Substitutions in a nanobody against bacterial ribosomal protein uL18

The starting design is a nanobody that sits across strands and neighbouring loops of uL18, a protein of the large ribosomal subunit. All structures and binding outcomes here are computed predictions, with nothing measured experimentally.

Target: MPKDKNSQRLRNVRHARVRKKVEGSPEQPRLCVFRSLKSIYAQVIDDSQGHTLASASSRESAISGAKSTGKTNSANQVGKLIAERAVSNGVSKVVFDRGGYKYHGRVKALADGAREGGLTF

Starting design, numbered sequentially: EVQLVESGGGLVQPGGSLTLSCAASGFTVSSLDMAWYRQAPGKKRELVAYIQKGGNILYMKSVKGRFTISRDNAKNSVYLQMNSLRAEDTAVYYCAADDDEYEKEYWGQGTLVTVSS

The predicted pose of the binder on its target:
Amino acid sequence: MPKDKNSQRLRNVRHARVRKKVEGSPEQPRLCVFRSLKSIYAQVIDDSQGHTLASASSRESAISGAKSTGKTNSANQVGKLIAERAVSNGVSKVVFDRGGYKYHGRVKALADGAREGGLTF
Amino acid sequence: EVQLVESGGGLVQPGGSLTLSCAASGFTVSSLDMAWYRQAPGKKRELVAYIQKGGNILYMKSVKGRFTISRDNAKNSVYLQMNSLRAEDTAVYYCAADDDEYEKEYWGQGTLVTVSS
């Protein structure tokens, strides 16, 4: 049930090109991206339980304290970190939910890092 | 002409509750990512809670379980329910809207929350 969050519907105003409904499953959880101007965040979510299985952000000291140059490099590092944490929790396959963002820039960099870190999607 | 107007801030004792409201005009709150940020004196502005237009929600670790962000499309508003308030929650709270398509952020004026005996 509502777990009704499993039925999250993207509201499609101009929608055919921009948004597809994305649902994770227990076997293939959902990798979500949240992007602000300064930071990027990722979560791996088991939609059946509403639990976050792993999380990572560019604000963590391991990433923000590094001599990182540029937001794209930080996004790639977040991708590697979320993948490492997800794999440690037994997750190898995910459904990528780009959160309505276009697949380029920091969002693409995060996805690339997550694949390099061992996630399949 | 996008406007965000926060309200609901005030003085509250530790352990207390407040509800912050953010009334939006010039866009529908369901069409953009919405968020609450806060800035304590002498500190950087930090994300508190983020709700994507698709409904995914992110909370900062220190508020998870105590704060709830929600959206009311009928009133074109976003809320932050704050429970079990602590002294470290004292800050100016800002409502923000994030338009990814045009890479633009919109901010409210802020509302002060003071948690003190």

The binder's CDR2 loop gathers Tyr50, Gln52, Asn56 and Leu58 around target Phe34. Binder Asp33 in CDR1 hydrogen-bonds to target Tyr101, and binder Asp100 in CDR3 forms a salt bridge with target Arg35. Each variant is compared with the parent sequence, the best design so far.

Problem: Is the variant with methionine in place of Gln52 and glutamine in place of Asn56 worth pursuing?

Solution: No, it is predicted to bind worse. In the parent, Gln52 hydrogen-bonds to the target's Val33 backbone and Tyr101, and Asn56 to target Arg30 and Asp97. The variant has no reliable pose, so disruption of these bonds is only an inference.

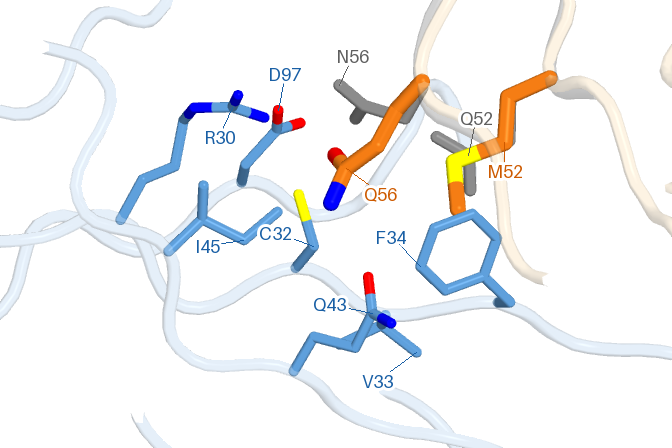
Methionine at 52 and glutamine at 56 are overlaid on the parent pose near target Arg30, Val33 and Phe34, with old side chains gray, new ones orange and target residues blue. These views use one predicted model apiece and draw its polar contacts as dashes; the text follows the consensus of the predictions, so the two can differ.

Problem: Does serine in place of Asn56 compromise recognition of the target?

Solution: Yes, predicted recognition suffers. The binder's placement becomes uncertain, perhaps because the shorter serine struggles here to bridge target Arg30 and Asp97.

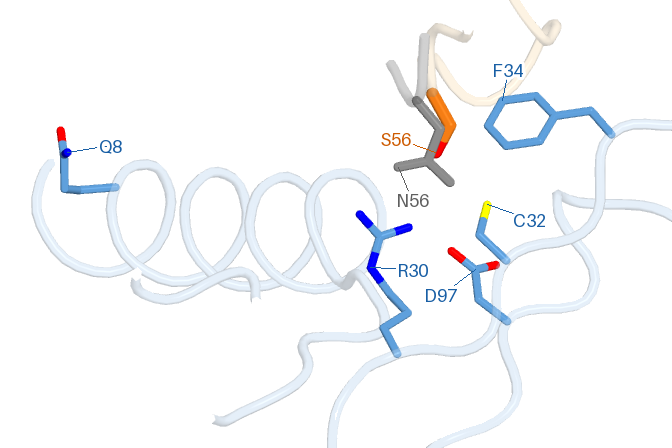
Serine replaces Asn56 near target Arg30, Phe34 and Asp97.

Problem: Does methionine in place of Gly54 tighten or loosen the modelled complex?

Solution: It tightens the modelled complex and is carried forward. Glycine at this CDR2 position has no lasting contact, whereas methionine rests against target Gly99, and the pose shifts. The flexible, nonpolar side chain probably buries loop surface that glycine cannot reach.

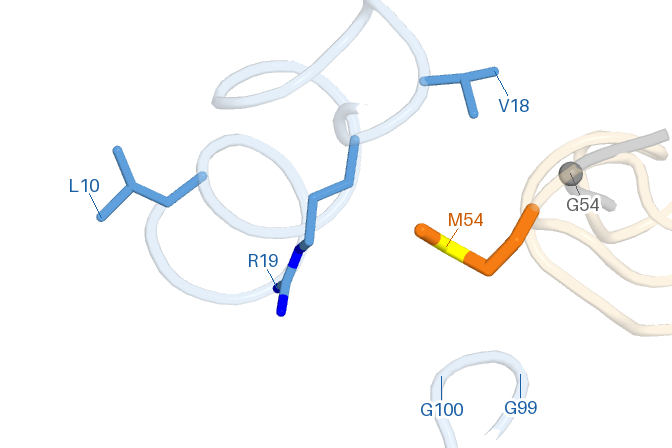
Methionine replaces Gly54 near target Arg19, Gly99 and Gly100.

Problem: Would tryptophan in place of Leu58 make the nanobody bind any differently from the parent sequence?

Solution: Yes, it is expected to bind far more weakly. Leucine nestles among target Phe34, Tyr41 and Gln43. Tryptophan yields no dependable pose, suggesting that its double ring does not fit there.

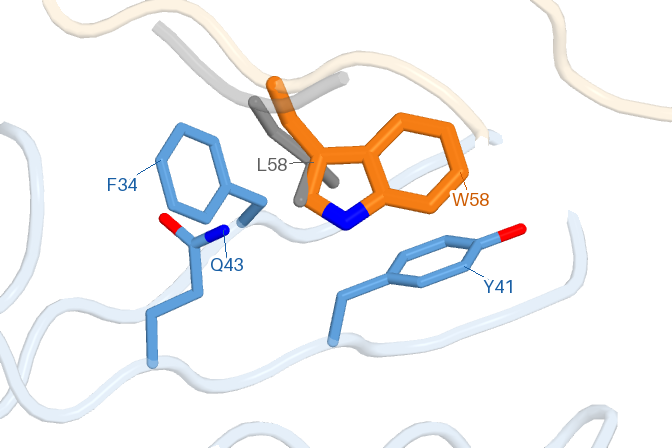
Tryptophan replaces Leu58 near target Phe34, Tyr41 and Gln43.

Problem: Is arginine in place of Gln52 worth pursuing for binding?

Solution: No, predicted binding is far worse. Besides making its hydrogen bonds, glutamine lies against target Phe34, Gly99 and Tyr101. Arginine's length and charge may be unwelcome in this space, though its contacts cannot be established.

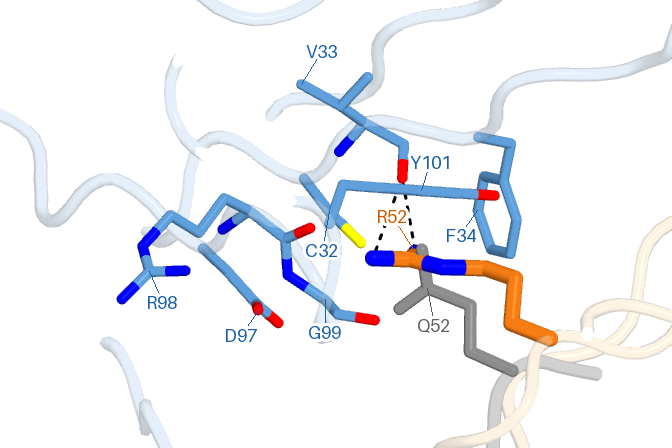
Arginine replaces Gln52 near target Val33, Phe34 and Tyr101.

Problem: Do glutamate in place of Asp33 and lysine in place of Leu58 compromise recognition?

Solution: Yes, computed recognition falls sharply, and no clear pose emerges. The longer glutamate might misalign the hydrogen bond to target Tyr101, while lysine brings charge to leucine's largely aromatic surroundings. Either or both could be responsible.

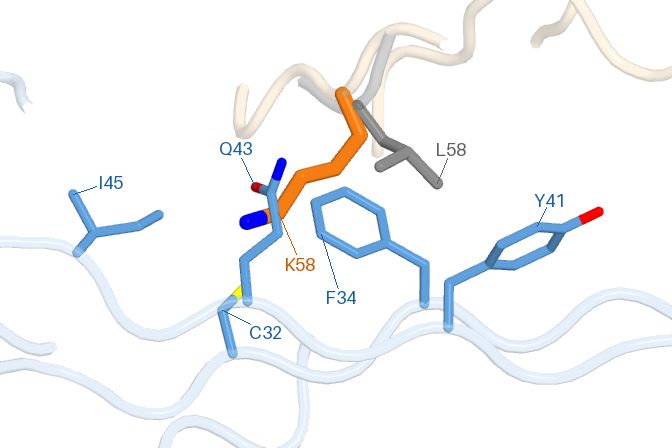
Lysine in place of Leu58 is overlaid on the parent pose near target Phe34, Tyr41 and Gln43.

Problem: In the model, does phenylalanine in place of Leu58 tighten or loosen the complex?

Solution: It greatly loosens the modelled complex, leaving the pose in doubt. As with tryptophan, hydrophobicity is apparently not enough: target Phe34, Tyr41 and Gln43 seem to prefer leucine's smaller, branched shape.

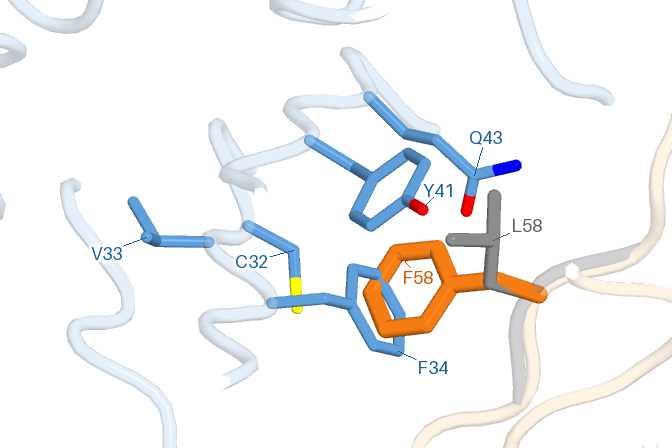
Phenylalanine in place of Leu58 is overlaid on the parent pose near target Phe34, Tyr41 and Gln43.

Problem: Would aspartate in place of Gly55 change how well the nanobody binds?

Solution: No, predicted binding is essentially unchanged, so glycine stays. Aspartate forms a salt bridge with target Arg19, where glycine has no consistent partner. The cost of stripping water from the charges may cancel the gain.

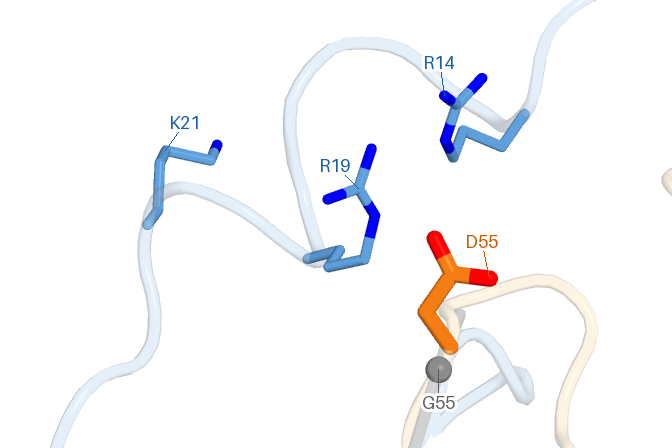
Aspartate replaces Gly55 near target Arg14, Arg19 and Lys21.

Problem: Is the variant with leucine in place of Asn56 worth pursuing?

Solution: No, it is predicted to bind far worse and cannot be placed reliably. Asparagine touches target Cys32 and Phe34 while hydrogen-bonding to Arg30 and Asp97. Leucine's side chain cannot form hydrogen bonds, which probably leaves those charged residues poorly satisfied.

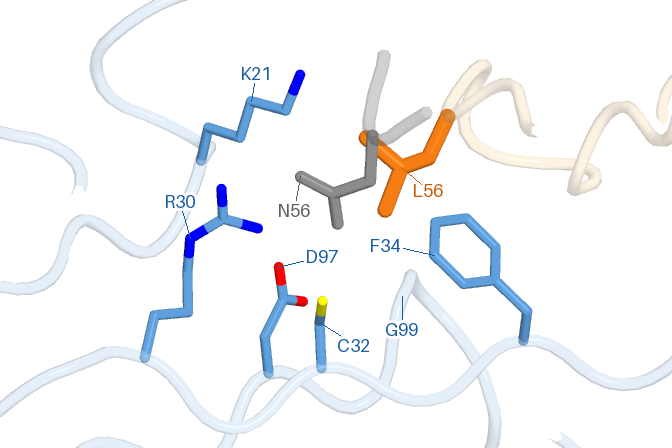
Leucine replaces Asn56 near target Arg30, Phe34 and Asp97.

Problem: Do arginine in place of Tyr50 and phenylalanine in place of Gly55 compromise recognition?

Solution: Yes, predicted recognition is badly compromised, with no trustworthy pose. Tyr50 lies against target Phe34 and hydrogen-bonds to the target's Arg35 backbone. Losing its ring may matter, but so may losing the flexibility of Gly55.

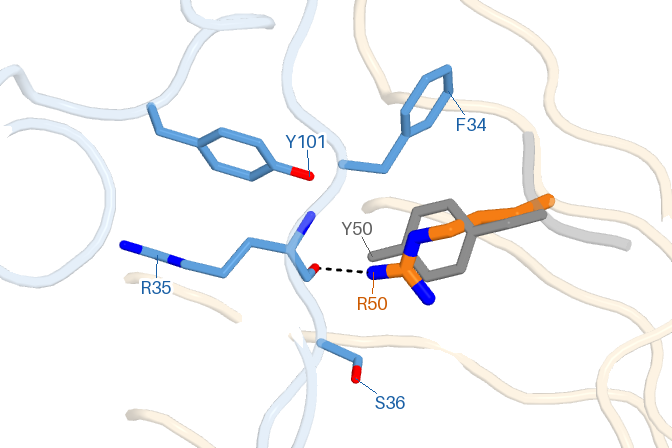
Arginine replaces Tyr50 near target Phe34, Arg35 and Ser36.

Problem: Does asparagine in place of Gln52 tighten or loosen the computed complex?

Solution: It tightens the computed complex and joins the parent sequence. Asparagine keeps the hydrogen bond to the target's Val33 backbone and the contact with Phe34, but gives up Gly99 and Tyr101. Meanwhile binder Asp33 gains packing against target Tyr101, and binder Tyr50 against target Ser36. The shorter amide may let these neighbours settle closer.

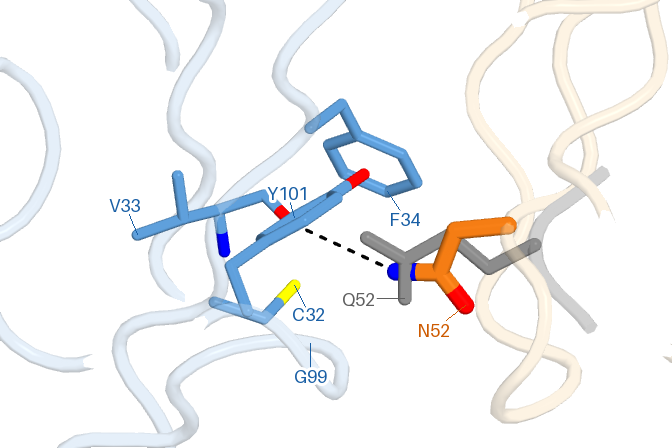
Asparagine replaces Gln52 near target Val33, Phe34 and Tyr101.

Problem: Would lysine in place of Ser31 and serine in place of Asn56 alter binding?

Solution: Yes, predicted binding is stronger, and both are carried forward. Position 31 in CDR1 makes no stable contact before or after. Ser56 retains target Arg30 and Phe34 but loses the bond to Asp97, so the contacts do not explain the gain. Serine alone fares worse in the starting design; the difference could lie in binder Lys31, Asn52 or Met54.

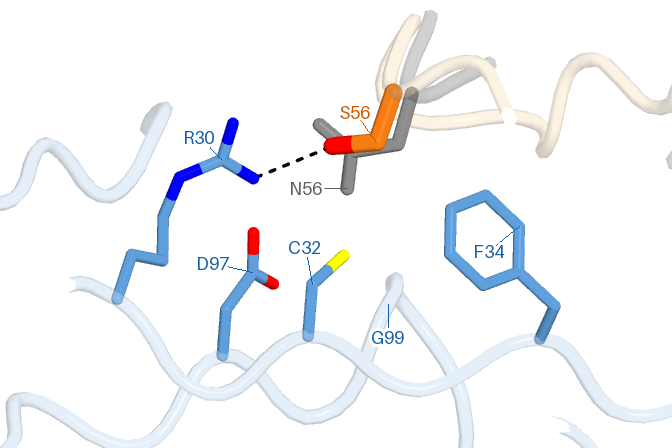
Serine replaces Asn56 near target Arg30, Cys32, Phe34 and Asp97.

Problem: Is phenylalanine in place of Asn52, with threonine in place of Met54, worth pursuing?

Solution: No, expected binding is far worse, and the pose is unresolved. A phenyl ring cannot reproduce the hydrogen bond to target Val33. Threonine may also fall short of target Arg19, Gly99 and Gly100, all of which Met54 now touches.

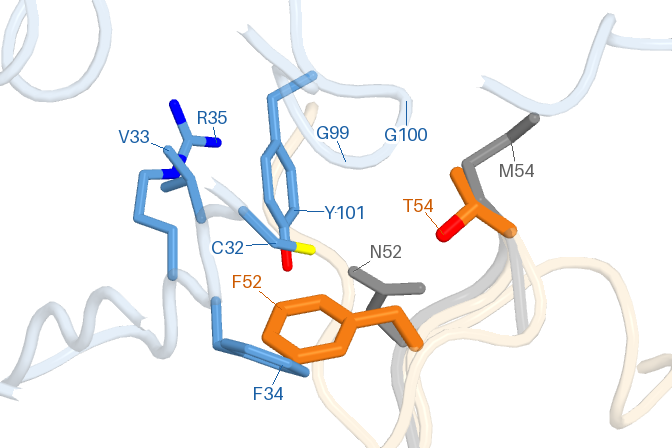
Phenylalanine at 52 and threonine at 54 are overlaid on the parent pose near target Val33, Phe34 and Gly99.

Problem: Do tyrosine in place of Asp33 and glutamine in place of Met54 compromise recognition?

Solution: Yes, modelled recognition drops steeply, without a credible pose. Tyrosine may crowd target Tyr101, aspartate's partner, while polar glutamine may cover the target's glycines less well than methionine. The two effects cannot be separated.

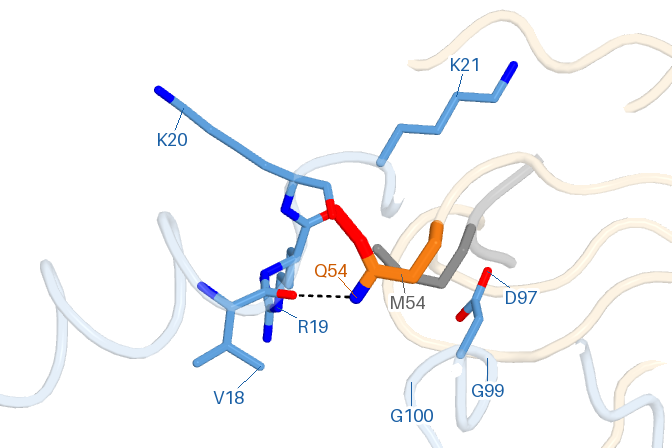
Glutamine replaces Met54 near target Arg19, Gly99 and Gly100.

Problem: Do lysine in place of Tyr50 and proline in place of Leu58 tighten or loosen the modelled complex?

Solution: The modelled complex is much looser, and its geometry is uncertain. Both original side chains press against target Phe34, so the pair probably removes central packing. Proline may also distort the binder's backbone.

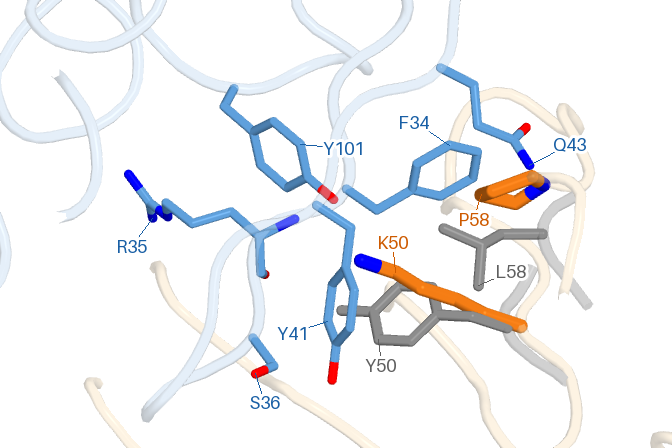
Lysine at 50 and proline at 58 are overlaid on the parent pose near target Phe34, Ser36 and Tyr41.

Problem: Would arginine in place of Lys53 and glycine in place of Met54 make the nanobody bind differently?

Solution: Yes, it is predicted to bind more weakly. Arginine keeps lysine's contacts with target Gly100 and Tyr101 but approaches the like charge of target Arg35. Glycine trades methionine's packing for a backbone hydrogen bond with target Gly99. Binder Asn52 gains contact with target Gly99 and binder Ser56 bonds to target Asp97, while binder Asp100 loses its packing against target Tyr101. Repulsion and lost packing plausibly outweigh the additions.

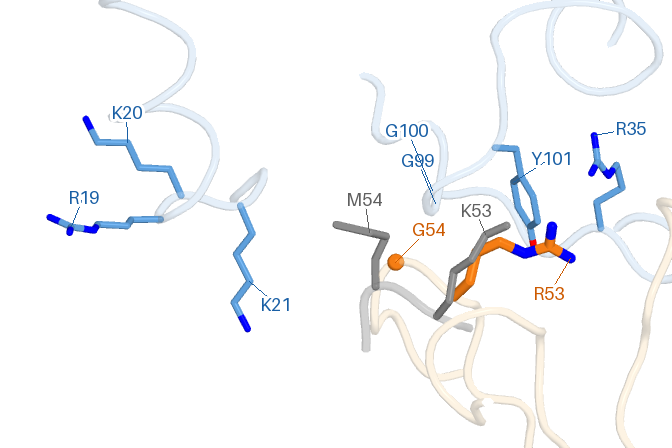
Arginine replaces Lys53 and glycine replaces Met54 near target Arg35, Gly99 and Tyr101.

The best design overall carries lysine in place of Ser31, asparagine in place of Gln52, methionine in place of Gly54 and serine in place of Asn56. It is predicted to bind far better than the starting design, with a confidently modelled interface.

Final design: EVQLVESGGGLVQPGGSLTLSCAASGFTVSKLDMAWYRQAPGKKRELVAYINKMGSILYMKSVKGRFTISRDNAKNSVYLQMNSLRAEDTAVYYCAADDDEYEKEYWGQGTLVTVSS

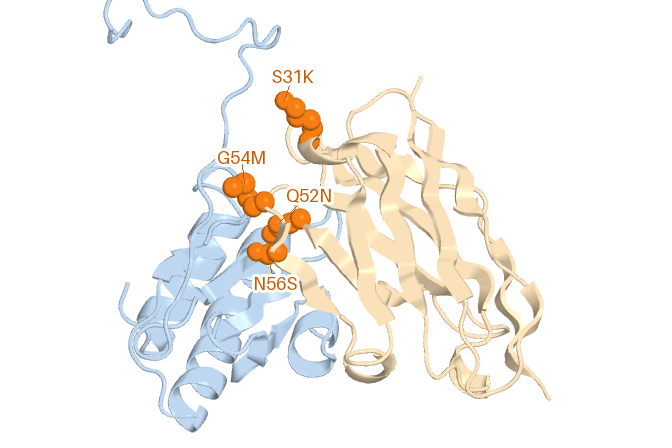
The final complex shows the target in pale blue and the binder in pale orange, with substituted side chains as orange spheres.

The predictions favor a binder that surrounds target Phe34 with CDR2 side chains: leucine at 58, a short amide at 52 for the target's Val33 backbone, and a small polar residue at 56 for target Arg30, with serine's merit depending on the rest of the sequence. They also favor methionine at 54, lying against target Arg19, Gly99 and Gly100. The binder's aromatic Tyr50 and short, acidic Asp33 look worth keeping, although they are only substituted alongside other positions, and its Asp100 supplies a countercharge for target Arg35.

The predictions argue against aromatic rings at binder position 58, arginine at 52, leucine at 56 and, more tentatively, positive charge close to target Arg35. On this surface they appear to reward a close fit more than an extra salt bridge or hydrogen bond.